Target, the bacterial circadian clock protein KaiB: MASDFSKDPSPRLDPSPPIHHKQNEFYVLYLYVAGSNSHSRWAINELESICSEYLPGRHEIRIIDIYEHPDLAESERIVATPTLIKKLPPPLRKFIGDLSDRESILIGLDIW

Starting binder, a nanobody (VHH): EVQLVESGGGLVQAGGSLRLSCVASGIGANLDMMAWYRQPPGNERDWVATIYKEYLMYADSVKGRFTVSRDNAKNTLYLQMNSLEPEDTATYYCWDEERNIWGQGTLVTVSS

The site spanned strand residues of KaiB (V28, Y30, E60, R62, K87 and L88), loop residues such as F26 and P90, and a helical stretch around S75. Numbering is sequential along each chain, rather than by an antibody scheme.

In the starting binder, CDR1 residue M33 lay against target K87 and L88, and framework W47 against target P90. CDR2 met target F26, V28, E60 and L88, while CDR3 reached target Y30, R62, S75 and K87. All structures and binding outcomes described here were estimated by computation, and none was measured.

## Trial 1: Y55R

Y55R made predicted binding stronger than in the starting design and gave the new running best. This CDR2 position rested against target F26 both as tyrosine and as arginine, though the binder's pose shifted. Arginine can pair its flat, positive end with an aromatic ring, which may explain the gain, but the contacts alone did not distinguish the two residues.

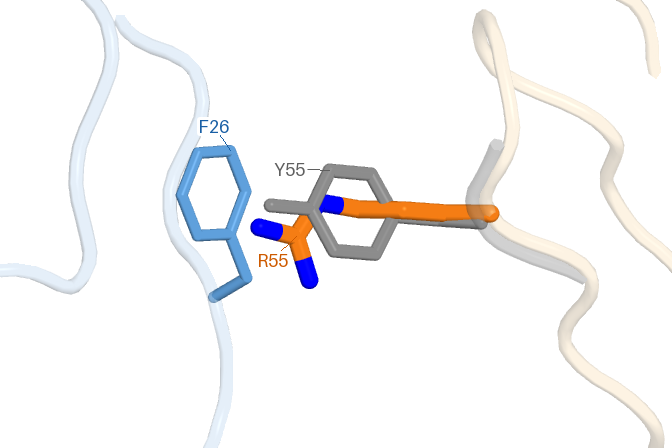
Y55R beside target F26, with the old side chain in gray, the new one in orange and the target in blue. Here and below, any dashes link polar atoms that lie close in one sampled model; the discussion ignores those that don't recur across predictions.

## Trial 2: W95D

W95D ranked lower than the running best and was dropped. The CDR3 tryptophan had only grazed target L92, yet with aspartate the binder could not be placed with confidence. So light a contact hardly explains that; perhaps the large ring also supported the binder's own loop.

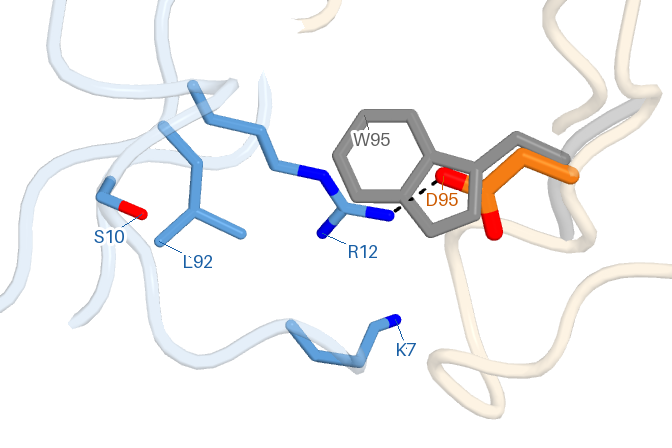
W95D with target K7, S10, R12 and L92.

## Trial 3: Y52L

With Y52L, predicted binding was far weaker, and the running best stood. In CDR2, Y52 had pressed against target V28, E60 and L88 and hydrogen-bonded to E60. The leucine variant had no reliable pose. Leucine is hydrophobic but lacks the ring and hydroxyl, which probably suited a spot where nonpolar side chains adjoin a carboxylate.

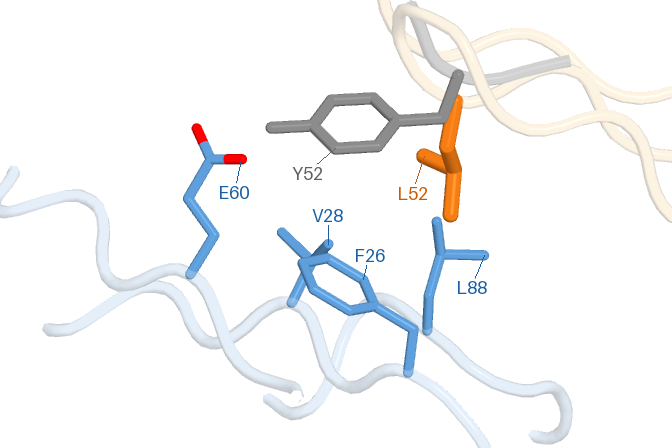
Y52L overlaid on the earlier pose, with target F26, V28, E60 and L88.

## Trial 4: M57Q+E97L+E98K

The modelled interface improved greatly with M57Q+E97L+E98K, and all three mutations were carried forward. In CDR2, M57 had rested on target L88, whereas Q57 only brushed target P89 and P90. In CDR3, L97 kept the backbone hydrogen bond to target K87 but lost the glutamate's packing against it. Binder K98 still lay on target Y30, without the former salt bridge to target R62.

As the pose moved, binder N100 exchanged a hydrogen bond to the backbone of target S75 for contact with target E76, and binder K53 approached the similarly charged target R62. These contacts do not readily explain so large a gain, and no single mutation can be credited.

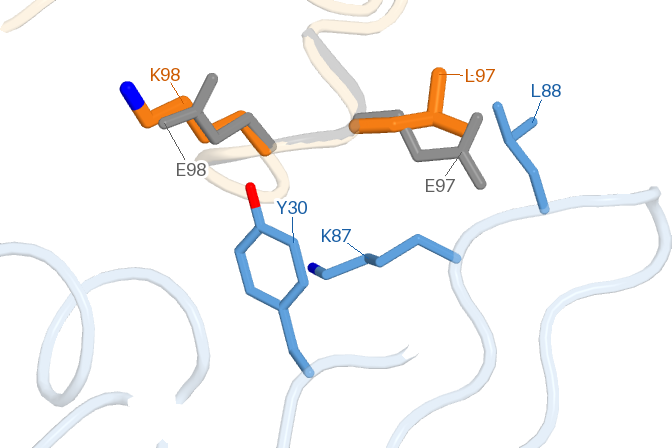
E98K and E97L with target Y30, K87 and L88.

## Trial 5: Y52L

Y52L, now made in the new running best, ranked far lower and was discarded. Leucine touched target F26, V28 and L88 but lost the tyrosine's contact and hydrogen bond with target E60. In the altered pose, binder M33 left target Y30, K87 and L88. New contacts from binder W95, L97 and N100, to target K87, L88 and S75 respectively, did not compensate. Hydrophobic contact alone seemed insufficient at position 52.

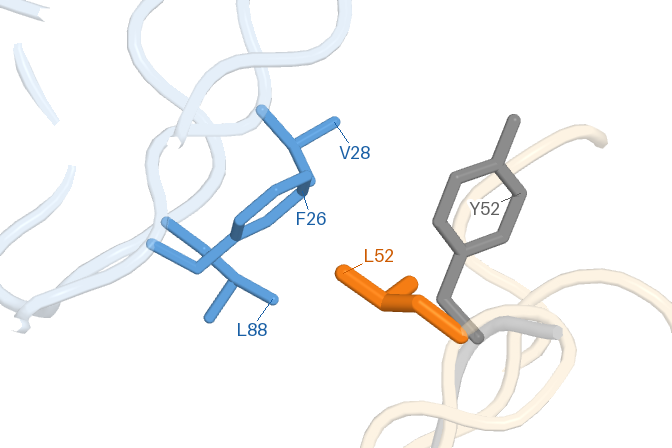
Y52L with target F26, V28 and L88.

## Trial 6: K98D

K98D was computed to be unfavorable, so lysine stayed. Aspartate preserved the contact with target Y30, added a hydrogen bond to it and formed a salt bridge with target R62, while binder K53 no longer sat close to that arginine. These attractive-looking changes do not explain the result. One possibility is that stripping water from a short carboxylate cost more than its new bonds repaid.

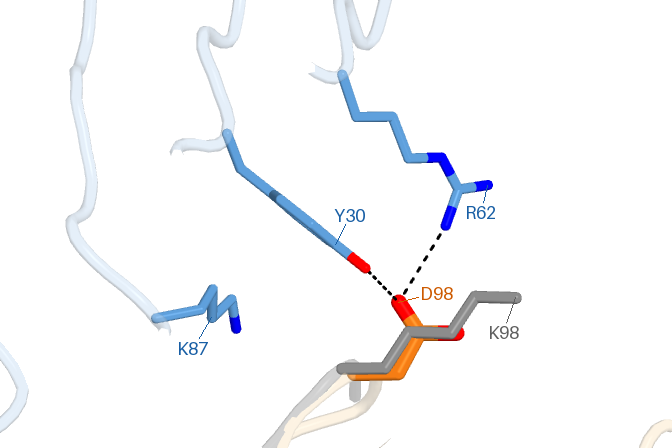
K98D with target Y30, R62 and K87.

## Trial 7: Y52R

Y52R weakened predicted binding sharply and was not kept. No trustworthy pose replaced the tyrosine's fit against target V28, E60 and L88. Arginine could in principle pair with E60, but its charged, flexible side chain was probably a poor match for the neighboring valine and leucine.

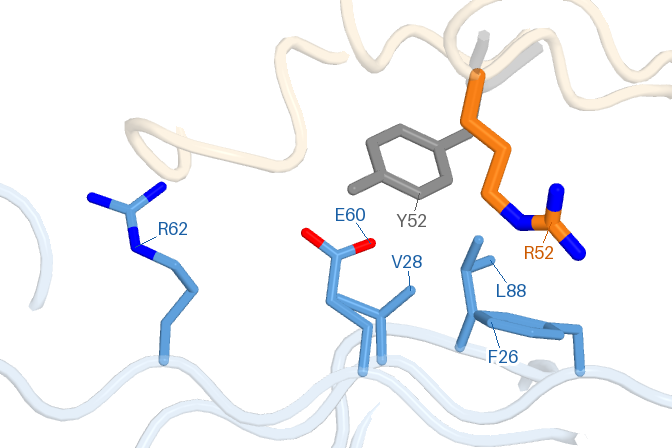
Y52R with target F26, V28, E60, R62 and L88.

## Trial 8: R99Y

R99Y ranked higher and joined the running best. In CDR3, R99 had made a backbone hydrogen bond to target S75. Tyrosine retained it, settled against target L72 and S75, and hydrogen-bonded to target D71. The gain plausibly came from a ring that covered the helical surface while its hydroxyl reached an acid. The pose also adjusted, bringing binder M33 onto target V28 and placing binder K98, instead of K53, near target R62.

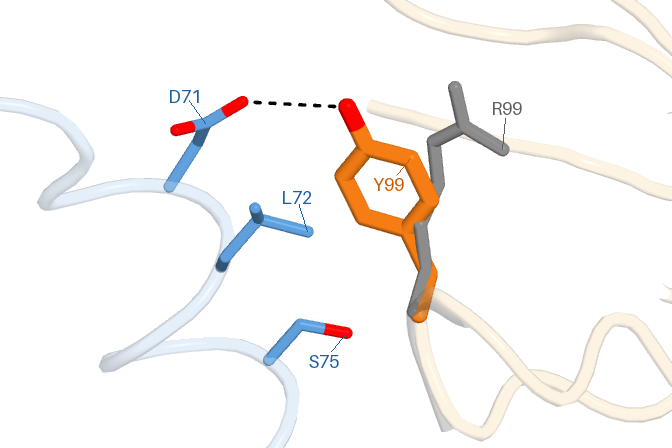
R99Y with target D71, L72 and S75.

## Trial 9: M33D

M33D left predicted binding about the same, and methionine was retained. Binder M33 had touched target V28, Y30, K87 and L88, whereas aspartate scarcely reached Y30. In the shifted pose, binder K53 lost its salt bridge to target E60, and binder K98 left target L72. Meanwhile binder W95 and L97 packed against target K87, and L97 also met target Y30, which may have offset the losses.

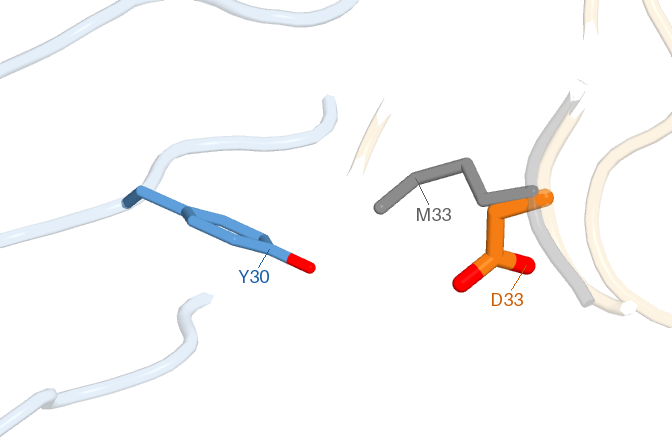
M33D with target Y30.

## Trial 10: L97W

By the model, L97W made the nanobody far less likely to bind, and it was set aside. Binder L97 had held target K87 through a backbone hydrogen bond; with tryptophan, no dependable pose emerged. The bulky ring may have kept the backbone from sitting where that bond required.

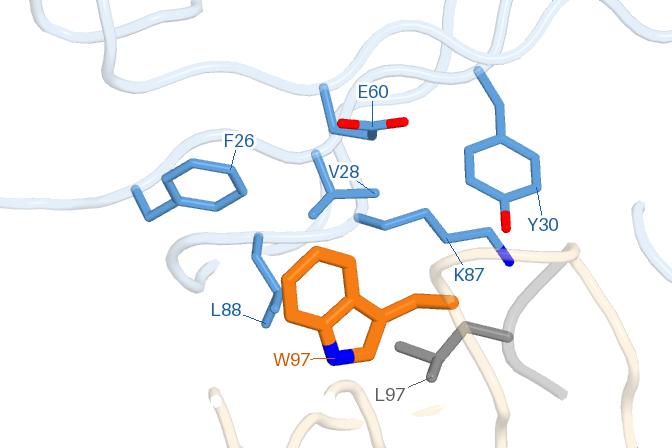
L97W with target F26, V28, Y30, E60, K87 and L88.

## Trial 11: L97Q

L97Q ranked far below the running best, leaving leucine in place. The variant could not be confidently positioned, so the fate of the backbone bond to target K87 was unknown. Bulk cannot account for glutamine, and polarity alone is doubtful because glutamate had made the same bond in the starting design. The contacts left this preference for leucine unexplained.

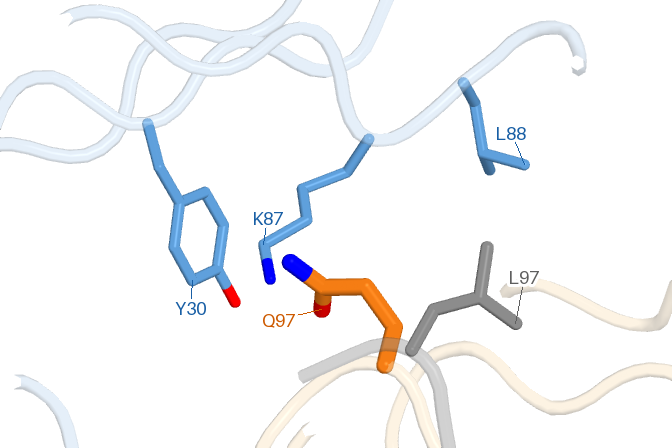
L97Q overlaid on the earlier pose, with target Y30, K87 and L88.

## Trial 12: N100S

With N100S the modelled interface deteriorated markedly, and asparagine stayed. This CDR3 residue had both lain against target E76 and hydrogen-bonded to it. Serine bonded to target E76 and K87 in a shifted pose, but lost the packing. The longer amide's fit may have mattered more than an additional hydrogen bond.

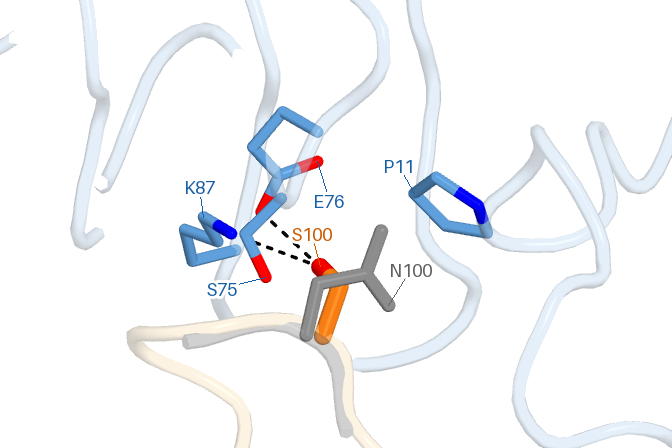
N100S with target P11, S75, E76 and K87.

## Trial 13: R55H

R55H gave weaker predicted binding and was dropped. Histidine still contacted target F26, although the pose changed. Arginine had now outranked both tyrosine and histidine, suggesting that its reach or sustained positive charge suited this spot better than a second ring.

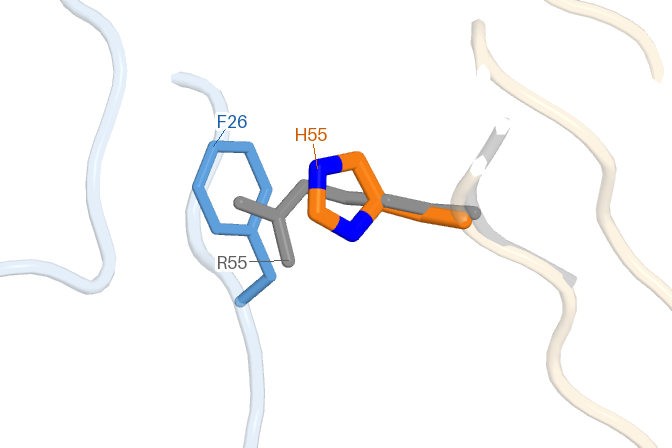
R55H with target F26.

## Trial 14: T50W+Y52I+R55S

T50W+Y52I+R55S was computed to be highly unfavorable, and the running best was unchanged. Binder T50 had touched target L88, Y52 had spanned target V28, E60 and L88, and R55 had covered target F26. With all three CDR2 residues replaced, the model found no convincing pose. Losing Y52 might have sufficed, but the individual effects could not be separated.

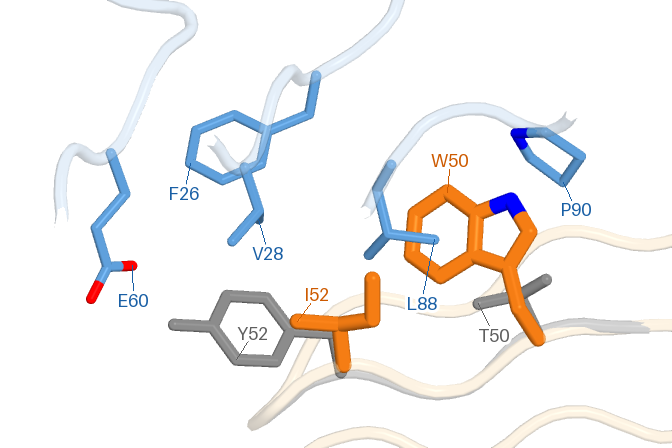
Y52I and T50W overlaid on the earlier pose, with target F26, V28, E60, L88 and P90.

## Trial 15: T50S+Y52N+R55L

Predicted binding fell steeply with T50S+Y52N+R55L, which was not carried forward. The same CDR2 contacts were at stake, and the binder's placement became uncertain. Serine removed a methyl group from the residue facing target L88, asparagine offered polarity without tyrosine's ring or reach, and leucine removed the charge beside target F26. Any of these could have contributed.

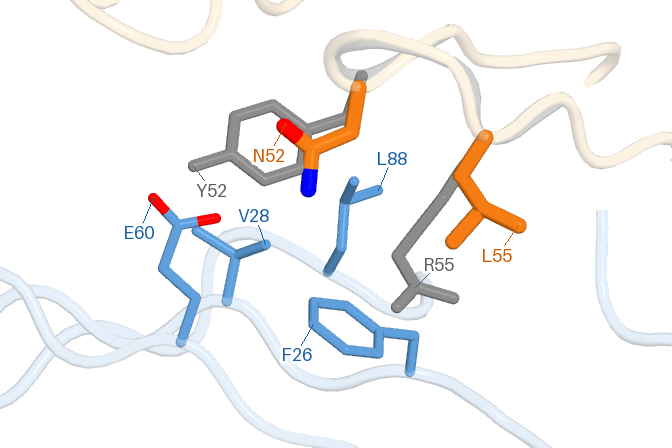
Y52N and R55L with target F26, V28, E60 and L88.

## Trial 16: Y52G

Y52G ranked far lower, so tyrosine remained. Lacking a side chain, glycine made no consistent contact with the target. The binder resettled, with its M33 leaving target Y30, K87 and L88 for E60, its Q57 meeting target F26 and its L97 meeting target V28. Other residues thus reached some of the tyrosine's partners, apparently without replacing its contribution.

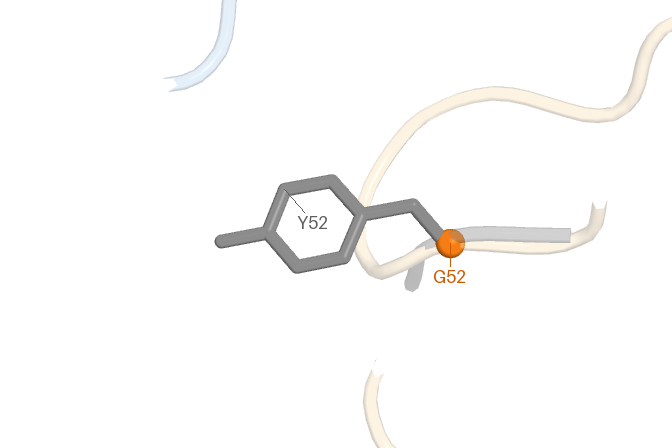
Y52G, with no target residue near enough to be drawn.

## Trial 17: D32S+Y99F+I101V

The modelled interface deteriorated with D32S+Y99F+I101V, and none of the three was kept. Binder position 32 had no persistent target contact before or after, and position 101 still only skimmed target S75. Binder F99 preserved the contacts with target L72 and S75 but lost the hydrogen bond to target D71. The missing hydroxyl is a plausible cause, though the other mutations and a shift in pose prevent a firm assignment.

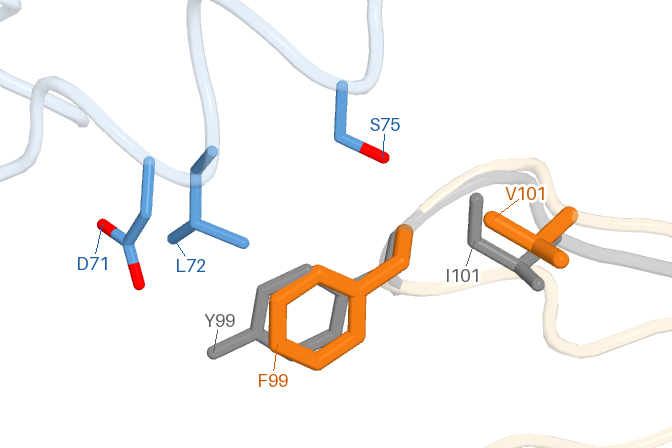
Y99F and I101V with target D71, L72 and S75.

## Trial 18: D32Y

D32Y made binding less likely by the model, and the running best held. Neither side chain at this CDR1 position engaged the target steadily, so the effect was probably indirect. As the pose changed, the adjacent binder M33 lost target V28, Y30 and K87, while binder L97 gained packing against target Y30 and K87. A similar exchange had been neutral with M33D, so it is at most a partial explanation.

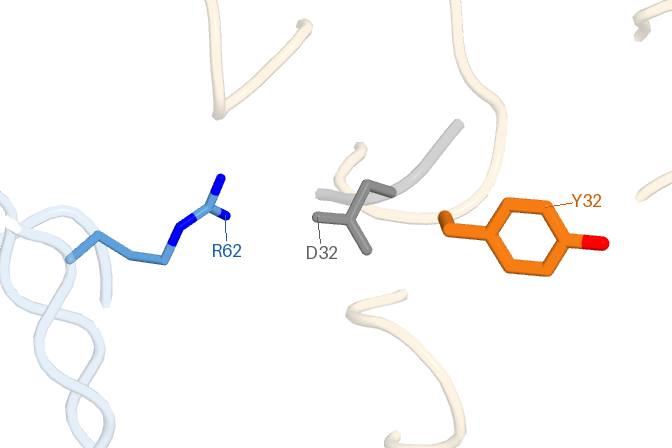
D32Y with target R62.

## The overall best design

The best design carried Y55R+M57Q+E97L+E98K+R99Y, from trials 1, 4 and 8. It ranked far higher than the start, and its interface was predicted with confidence.

Final sequence: EVQLVESGGGLVQAGGSLRLSCVASGIGANLDMMAWYRQPPGNERDWVATIYKERLQYADSVKGRFTVSRDNAKNTLYLQMNSLEPEDTATYYCWDLKYNIWGQGTLVTVSS

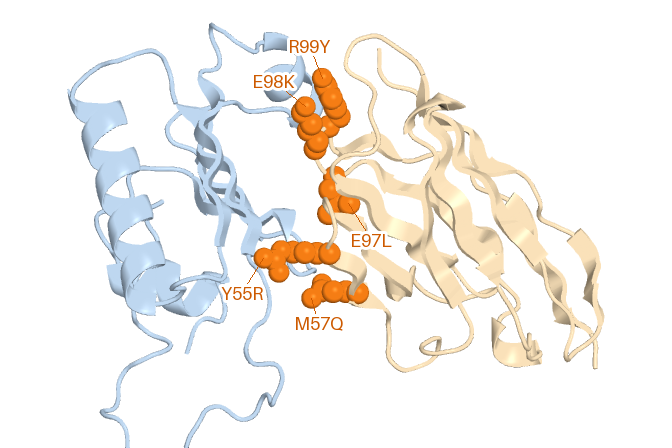
The whole final complex, with KaiB in pale blue, the binder in pale orange and the side chains that differ from the start as orange spheres.

## What KaiB wants from a binder

The predictions favored two binder tyrosines, each combining nonpolar contact with a hydrogen bond to an acid. Y52 covered target V28 and L88 and bonded to E60, and every variant lacking it ranked far lower. Y99 covered target L72 and S75 and bonded to D71.

Around them, the model preferred arginine at binder position 55 against target F26, leucine at 97 with its backbone bonded to target K87, lysine over aspartate at 98 against target Y30, and asparagine over serine at 100 against target E76. It also favored keeping binder W95, which finally rested on target L92. Binder W47, T50 and K53 met target P90, L88 and E60 respectively but were never changed alone, while binder M33, despite its broad contact, tolerated aspartate.

The predictions argued against replacing Y52, putting aspartate at 95 or 98, putting tryptophan or glutamine at 97, or adding a tyrosine at 32. They did not reliably reward extra hydrogen bonds or salt bridges, and favored polar bonds most clearly where a well-seated aromatic ring came with them.